# Replacements in a minibinder against a cyanobacterial helix-turn-helix regulator

The target is a helix-turn-helix transcriptional regulator from Cyanobacteriota, possibly a single domain of it.

Target sequence: MEMIEKINYENRAKIFTALSDPTRLRLVDLLLSTDEISCSEIAEQLDISLSLSCHHLKVLTEAGLAKNYKKGQTRYYSLDRTILNSTLESLNSLIR

Starting minibinder sequence: YSYYYYYIKQVYDDEVDEEVVEEAAKEMDEADIPLDASDEELQRRARRIVRRVRRRQRRRRNQ

Predicted structure:
Amino acid sequence: MEMIEKINYENRAKIFTALSDPTRLRLVDLLLSTDEISCSEIAEQLDISLSLSCHHLKVLTEAGLAKNYKKGQTRYYSLDRTILNSTLESLNSLIR
Amino acid sequence: YSYYYYYIKQVYDDEVDEEVVEEAAKEMDEADIPLDASDEELQRRARRIVRRVRRRQRRRRNQ
Repeated sequence: MEMIEKINYENRAKIFTALSDPTRLRLVDLLLSTDEISCSEIAEQLDISLSLSCHHLKVLTEAGLAKNYKKGQTRYYSLDRTILNSTLESLNSLIR
Repeated sequence: YSYYYYYIKQVYDDEVDEEVVEEAAKEMDEADIPLDASDEELQRRARRIVRRVRRRQRRRRNQ
């Protein structure tokens, strides 16, 4: 259906836009290597400010690539591997 | 939920109360911040939002 197809391309575009930044790619690599991690731990490990860490996580989360939840006073982030895998596999299938 | 809550709290906790921190963080989440915003732009926007929220809260209490 045309509306479903339009939403699909918009969602895929958001994912690739979210990935089109060197720092966000480093963030994705970090999320792939950890089960869950806080915004402040990300800032430390990537050597970026807390404000940038929070901003990049917002971009990834709004694109659907990251999930988050609150444990006590701290918000933890993890990667949604299923969405990333399906996005990459759809392109890989077309190339092959 | 608010992506900027802990950033706002860390920087402004000693200056404003929790209600301002929560409201400012929510406004920052809703702001149309460019995807490639610099750290300086993020900090500038945060200062502006916190100041505005603080002023608005004081006016509500004084009216």

Every effect on binding described here, like every structure, is predicted by computation and not measured.

## Round 1: serine in place of Tyr4, glutamine in place of Tyr6

With serine in place of Tyr4 and glutamine in place of Tyr6, both in its first helix, the binder is predicted to bind far worse. Tyr4 lies against target Cys54, His55 and Lys58 and hydrogen-bonds to His55, while Tyr6 bonds to the backbone of target Gln73 and Thr74. The variant cannot be placed reliably on the target. Lost aromatic surface is a plausible cause, and the starting design remains the baseline.

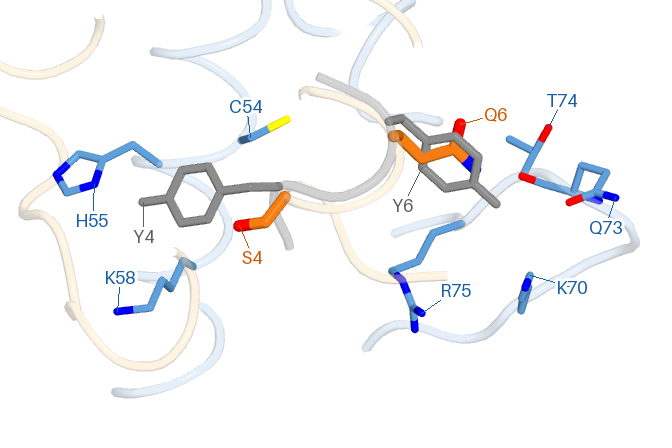
Serine in place of Tyr4 and glutamine in place of Tyr6, with old side chains gray, new ones orange, and target residues, including His55, Lys58 and Gln73, blue. In every panel, a dashed line is a polar contact in that particular model; the text follows the consensus of the predictions, so the two can differ.

## Round 2: tryptophan in place of Leu35

Tryptophan in place of Leu35 is computed to be strongly unfavorable. From a binder loop, Leu35 rests against target Val59 while its backbone hydrogen-bonds to target Arg24 and His55. No dependable binding mode emerges for the variant, perhaps because the bulky indole pushes that backbone away from its partners.

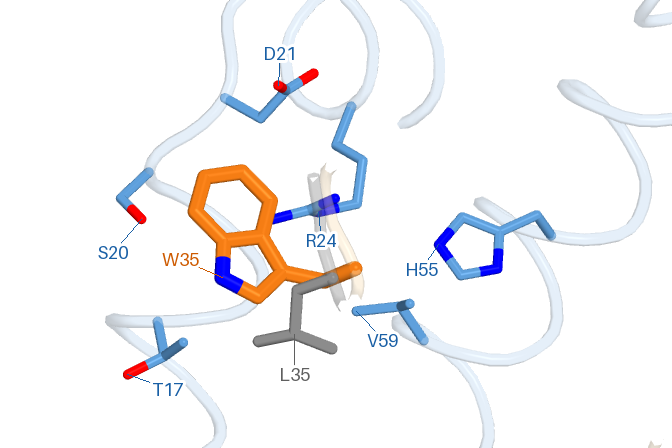
Tryptophan in place of Leu35, near target Thr17, Arg24, His55 and Val59.

## Round 3: phenylalanine in place of Leu35

Predicted affinity is far lower with phenylalanine in place of Leu35. The leucine's contact with target Val59 gives way to an uncertain complex. Phenylalanine is hydrophobic too, so the difficulty probably lies in the size and rigidity of its ring. Leu35 stays.

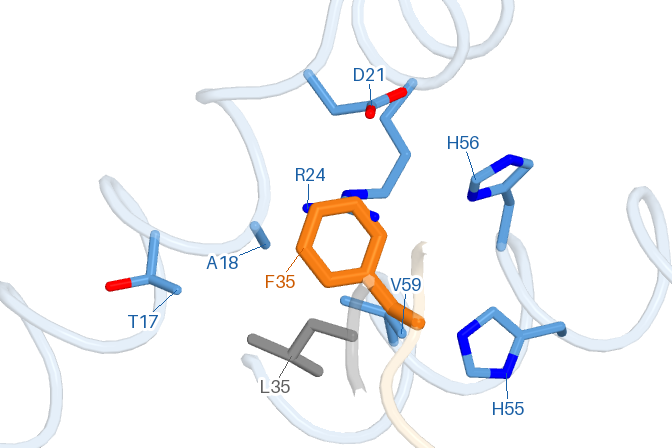
Phenylalanine in place of Leu35, with target Arg24, His55, His56 and Val59.

## Round 4: tryptophan in place of Ser38, threonine in place of Asp39

Tryptophan in place of Ser38, combined with threonine in place of Asp39, is predicted to be very harmful. The binder's loop residue Ser38 only grazes target Leu52. Asp39, in the third helix, leans on that leucine and hydrogen-bonds to target Ser49 and Ser51. A carboxylate suits those hydroxyls, so its loss could explain why the variant finds no clear position, although the added tryptophan may also interfere.

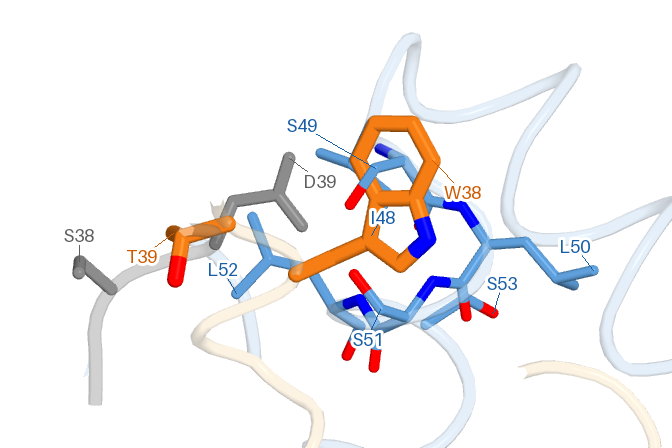
Tryptophan in place of Ser38 and threonine in place of Asp39, beside target Ser49, Ser51 and Leu52.

## Round 5: histidine in place of Tyr6

The design with histidine in place of Tyr6 is predicted to bind better and becomes the baseline. The tyrosine presses against target Gln73 and Thr74 and bonds to their backbone, whereas histidine only brushes those residues, Leu50 and Arg75. These lighter contacts do not explain the gain. Possibly a smaller side chain is easier to accommodate here.

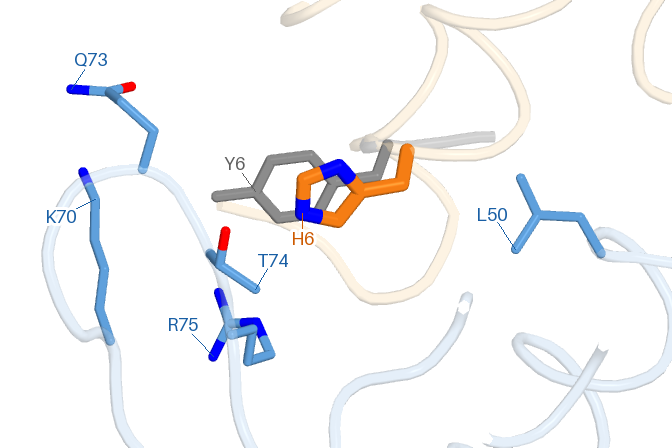
Histidine in place of Tyr6, among target Leu50, Gln73, Thr74 and Arg75.

## Round 6: arginine in place of Tyr3, tyrosine in place of Asp39

Arginine in place of Tyr3 and tyrosine in place of Asp39 give a design that is far inferior by the score. Tyr3, in the binder's opening loop, lies across target Lys58, Thr61 and Tyr77, and Asp39 bonds to target Ser49 and Ser51. The variant's placement is unresolved. Arginine may be repelled by Lys58, or tyrosine may be too large beside the serines.

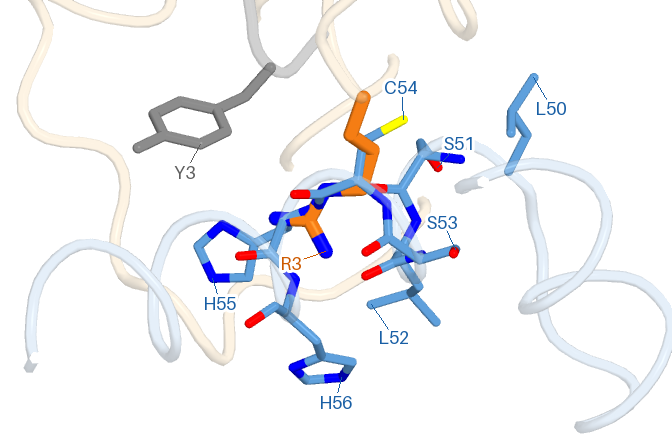
Arginine in place of Tyr3, shown with target Ser51, Cys54 and His55.

## Round 7: tyrosine in place of Gln10

Tyrosine in place of Gln10 is computed to be highly unfavorable. Gln10, on the binder's first helix, sits against target Leu50. A ring might seem a good partner for leucine, yet no trustworthy complex results. The contacts offer no clear reason, though glutamine's flexibility may matter.

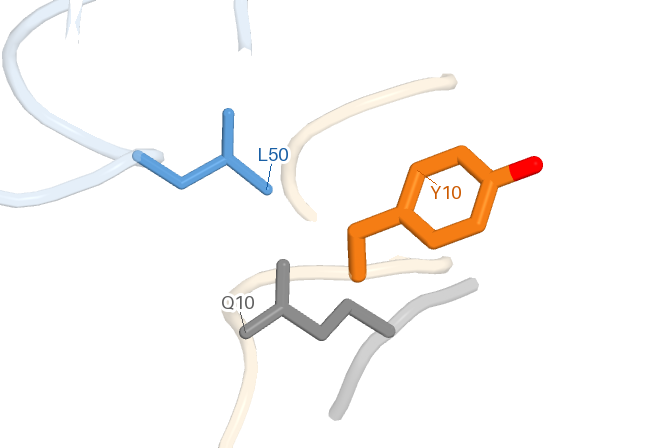
Tyrosine in place of Gln10, next to target Leu50.

## Round 8: glutamate in place of Pro34, lysine in place of Leu42

With glutamate in place of Pro34 and lysine in place of Leu42, predicted affinity is much lower. The backbone of binder Pro34 bonds to target His55, and Leu42, in the third helix, nestles against target Ser51, Leu52 and His55. The variant has no settled orientation. Removing proline may loosen the loop, and lysine would bring a charge into a close-fitting contact, but the two effects cannot be separated.

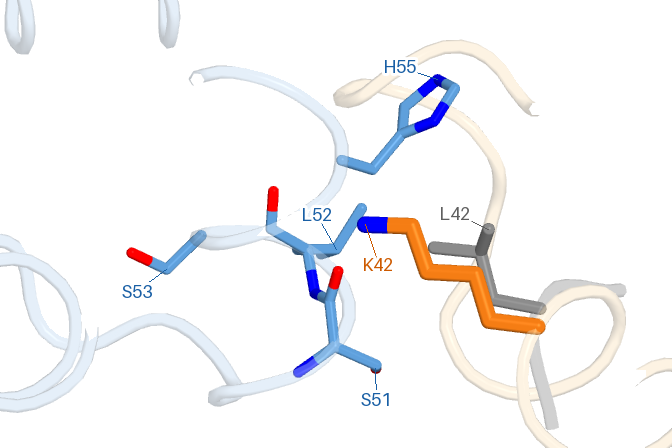
Lysine in place of Leu42, with target Ser51, Leu52 and His55.

## Round 9: arginine in place of Leu35

Arginine in place of Leu35 is predicted to be severely harmful. The leucine's backbone bonds to target Arg24, so the replacement would put two positive charges near each other. Repulsion, excess length or both could explain why the model no longer places the binder with any certainty.

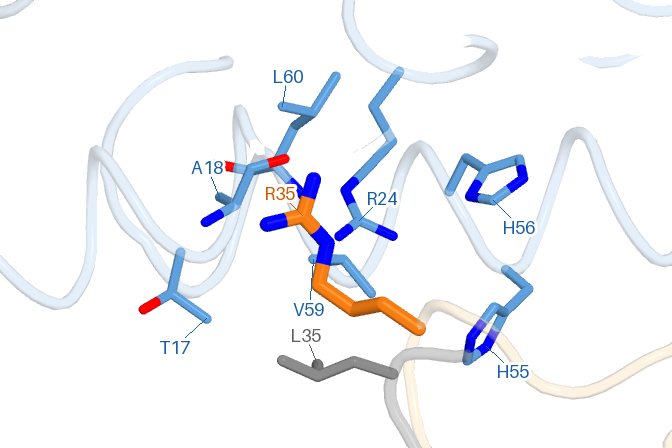
Arginine in place of Leu35, near target Thr17, Arg24 and Val59.

## Round 10: tyrosine in place of His6, glutamate in place of Gln10

A binder carrying tyrosine in place of His6 and glutamate in place of Gln10 is predicted to bind far worse. In the baseline, His6 skims the target and Gln10 meets target Leu50, while the variant's contacts are uncertain. It differs from the starting design only at position 10, which casts suspicion on the glutamate, whose charge may be poorly suited to a leucine neighbor. His6 and Gln10 stay.

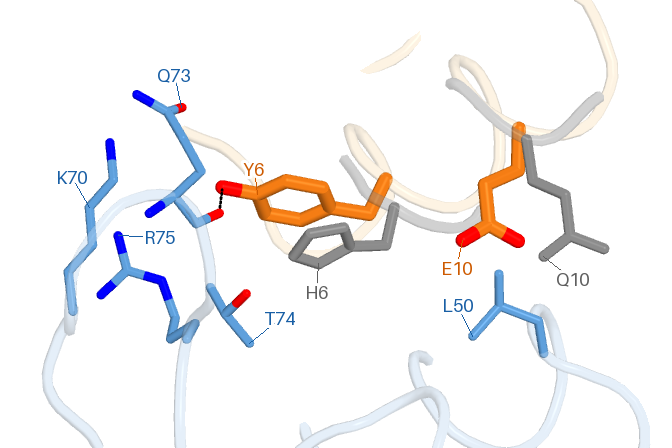
Tyrosine in place of His6 and glutamate in place of Gln10, with target Leu50, Gln73 and Thr74.

## Round 11: glutamate in place of both His6 and Leu35

Glutamate in place of both His6 and Leu35 is computed to be strongly favorable, and the pair enters the baseline. Glu6 makes only light contact with target Cys39 and Leu50. Glu35 preserves the backbone bonds to target Arg24 and His55 and the contact with Val59. It also lies against target Thr17 and Arg24 and forms a salt bridge with the arginine. That charge pairing is an appealing explanation, but this round cannot divide the credit between the replacements.

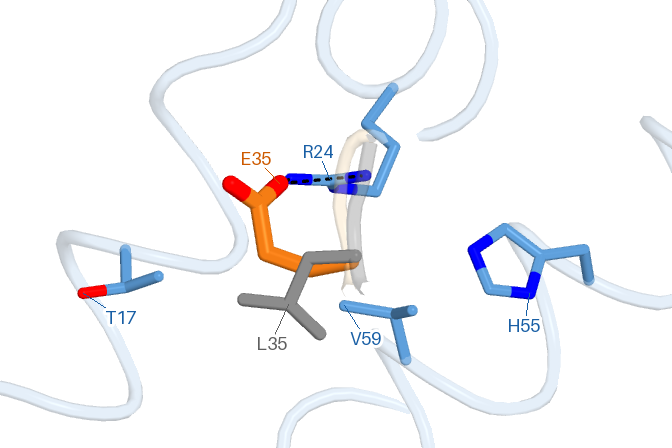
Glutamate in place of Leu35, among target Thr17, Arg24, His55 and Val59.

## Round 12: isoleucine in place of Tyr7, phenylalanine in place of Leu42

Predicted affinity is far lower with isoleucine in place of Tyr7 and phenylalanine in place of Leu42. Binder Tyr7 covers target Leu50 and Ser51 from the first helix, and Leu42 meets the same target helix from the third. No convincing complex forms. The branched isoleucine may cover less surface than the ring, or phenylalanine may crowd the leucine's space.

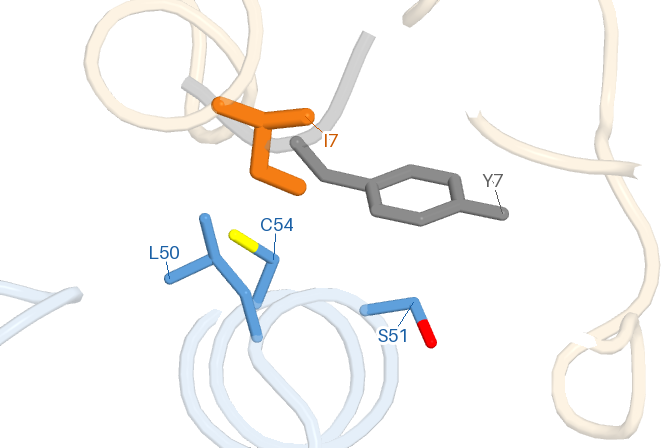
Isoleucine in place of Tyr7, beside target Leu50, Ser51 and Cys54.

## Round 13: alanine in place of Asp29, phenylalanine in place of Leu42

Alanine in place of Asp29, together with phenylalanine in place of Leu42, is far inferior by the score. Asp29, in the binder's second helix, hardly reaches target Lys58 in this baseline, whereas Leu42 fits against target Ser51, Leu52 and His55. The binding mode is again undefined. Phe42 is shared with the previous round and is the likelier cause, though it is not tested alone.

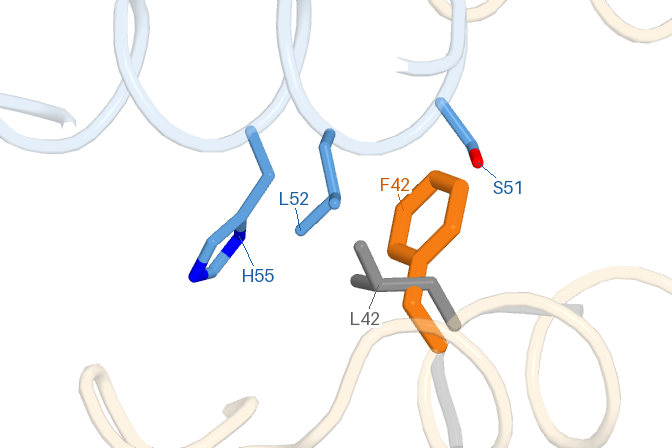
Phenylalanine in place of Leu42, near target Ser51, Leu52 and His55.

## Round 14: leucine in place of both Ala37 and Asp39

Leucine in place of both Ala37 and Asp39 is predicted to be very harmful. The binder's loop residue Ala37 lightly touches target Leu52 and His55, and Asp39 bonds to target Ser49 and Ser51. A leucine side chain cannot form hydrogen bonds, and extra bulk at 37 may crowd the loop. Either could account for the variant's uncertain placement, and neither replacement is kept.

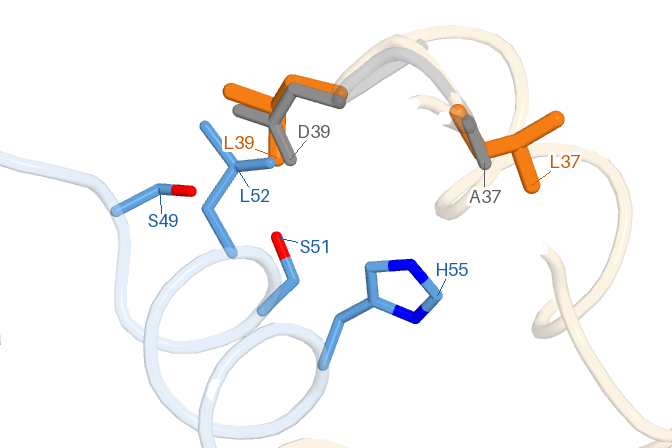
Leucine in place of Ala37 and Asp39, with target Ser49, Ser51, Leu52 and His55.

## Round 15: glycine in place of both Tyr1 and Ser2

With glycine in place of both Tyr1 and Ser2, predicted affinity is higher, and this design becomes the baseline. Where Tyr1 leans on target Arg75, Gly1 makes a backbone hydrogen bond to it. Ser2 has no lasting contact, and Gly2 just reaches the same arginine. Nearby, binder Tyr5 now settles against target Gln73, and binder Glu6 against target Cys39. A more flexible terminus may let the first helix seat more closely.

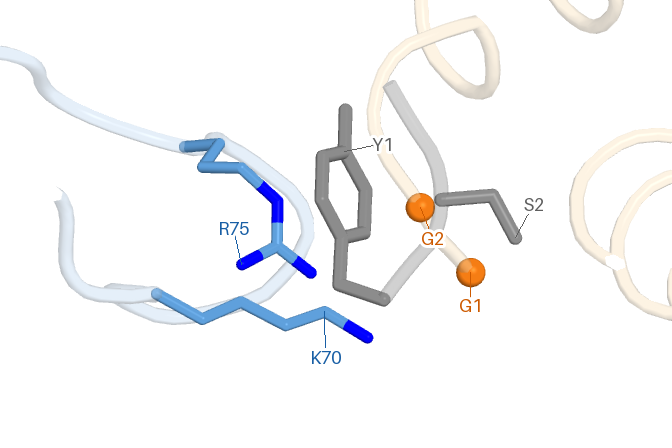
Glycine in place of Tyr1 and Ser2, near target Lys70 and Arg75.

## Round 16: phenylalanine in place of Tyr7

Phenylalanine in place of Tyr7 is predicted to be harmless, with no clear gain. Either ring lies on target Leu50 and Ser51, which suggests that the hydroxyl contributes little. A hydrogen bond appears between binder Gln43 and target Ser51 without evident benefit. The baseline keeps Tyr7.

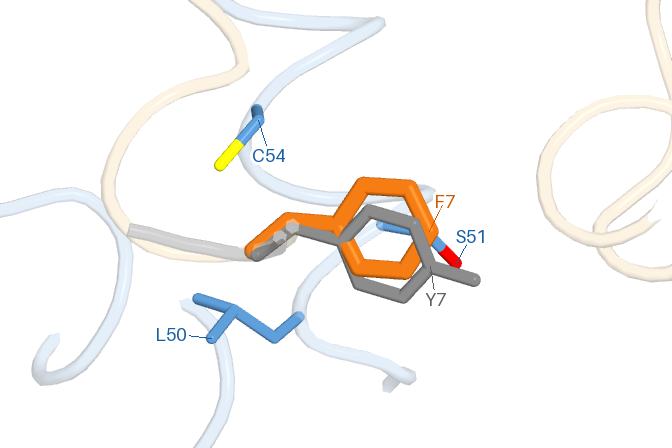
Phenylalanine in place of Tyr7, beside target Leu50, Ser51 and Cys54.

## Round 17: tyrosine in place of Glu6

Tyrosine in place of Glu6 is computed to be strongly unfavorable. Glu6 rests against target Cys39, and with tyrosine the complex becomes unreliable. The starting design accommodates this ring, but both single replacements at the position rank it below a smaller polar residue. Bulk is a plausible cause, and lost attraction to target Arg75 may add to it. Glu6 stays.

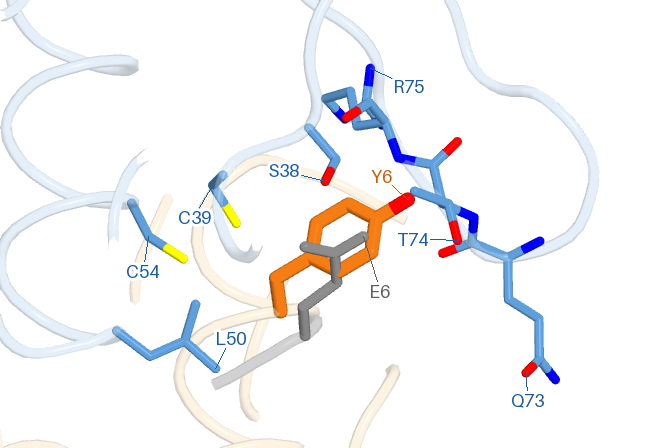
Tyrosine in place of Glu6, among target Cys39, Leu50, Gln73 and Arg75.

## Round 18: phenylalanine in place of Tyr7, alanine in place of Glu35

Predicted affinity is about unchanged with phenylalanine in place of Tyr7 and alanine in place of Glu35, so the baseline stands. Phe7 still covers target Leu50 and Ser51. Ala35 gives up the contact with target Thr17 and the salt bridge to Arg24, but retains the backbone bonds and the contact with Val59. Since Phe7 alone is neutral, the salt bridge appears dispensable. The gain in round 11 may owe more to Glu6, or to the removal of leucine.

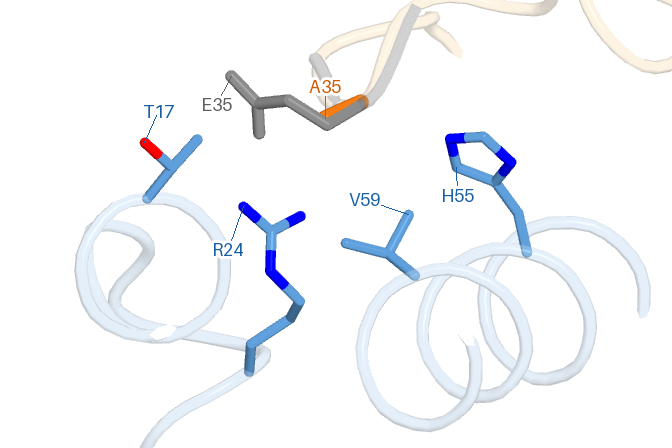
Alanine in place of Glu35, with target Thr17, Arg24, His55 and Val59.

## The resulting design

The best design overall is the baseline from round 15, carrying Gly1, Gly2, Glu6 and Glu35. It is predicted to bind far better than the starting design, and its interface is modelled with confidence.

Final sequence: GGYYYEYIKQVYDDEVDEEVVEEAAKEMDEADIPEDASDEELQRRARRIVRRVRRRQRRRRNQ

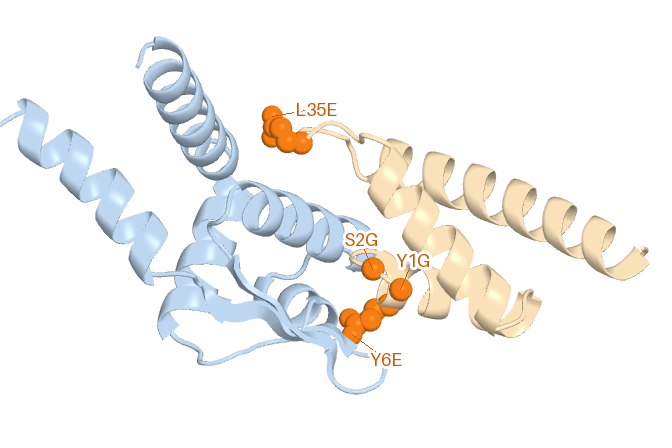
The whole final complex, with the target pale blue, the binder pale orange, and side chains that differ from the start as orange spheres.

## What this target wants from a binder

The predictions favor a binder that covers the target helix running from Leu50 through Thr61. The binder's aromatic residues at 3, 4 and 7 lie along it, with tyrosine or phenylalanine serving equally at 7, and Gln10 and Leu42 extend the coverage. Target His55 is central, meeting binder Tyr4, Ile33 and Leu42 and the backbone at 34 and 35. Binder Asp39 supplies a polar partner for target Ser49 and Ser51. Every variant that alters Tyr3, Tyr4, Pro34, Asp39 or Leu42 is predicted to bind far worse, although each carries a second replacement.

At binder position 35, the predictions favor glutamate or alanine, apparently because the backbone bonds matter more than the salt bridge. They also favor a polar residue smaller than tyrosine at 6 and a glycine pair at the N-terminus. They argue against aromatic rings or arginine at 35, tyrosine at 6, tyrosine or glutamate at 10 and, less certainly, phenylalanine or lysine at 42.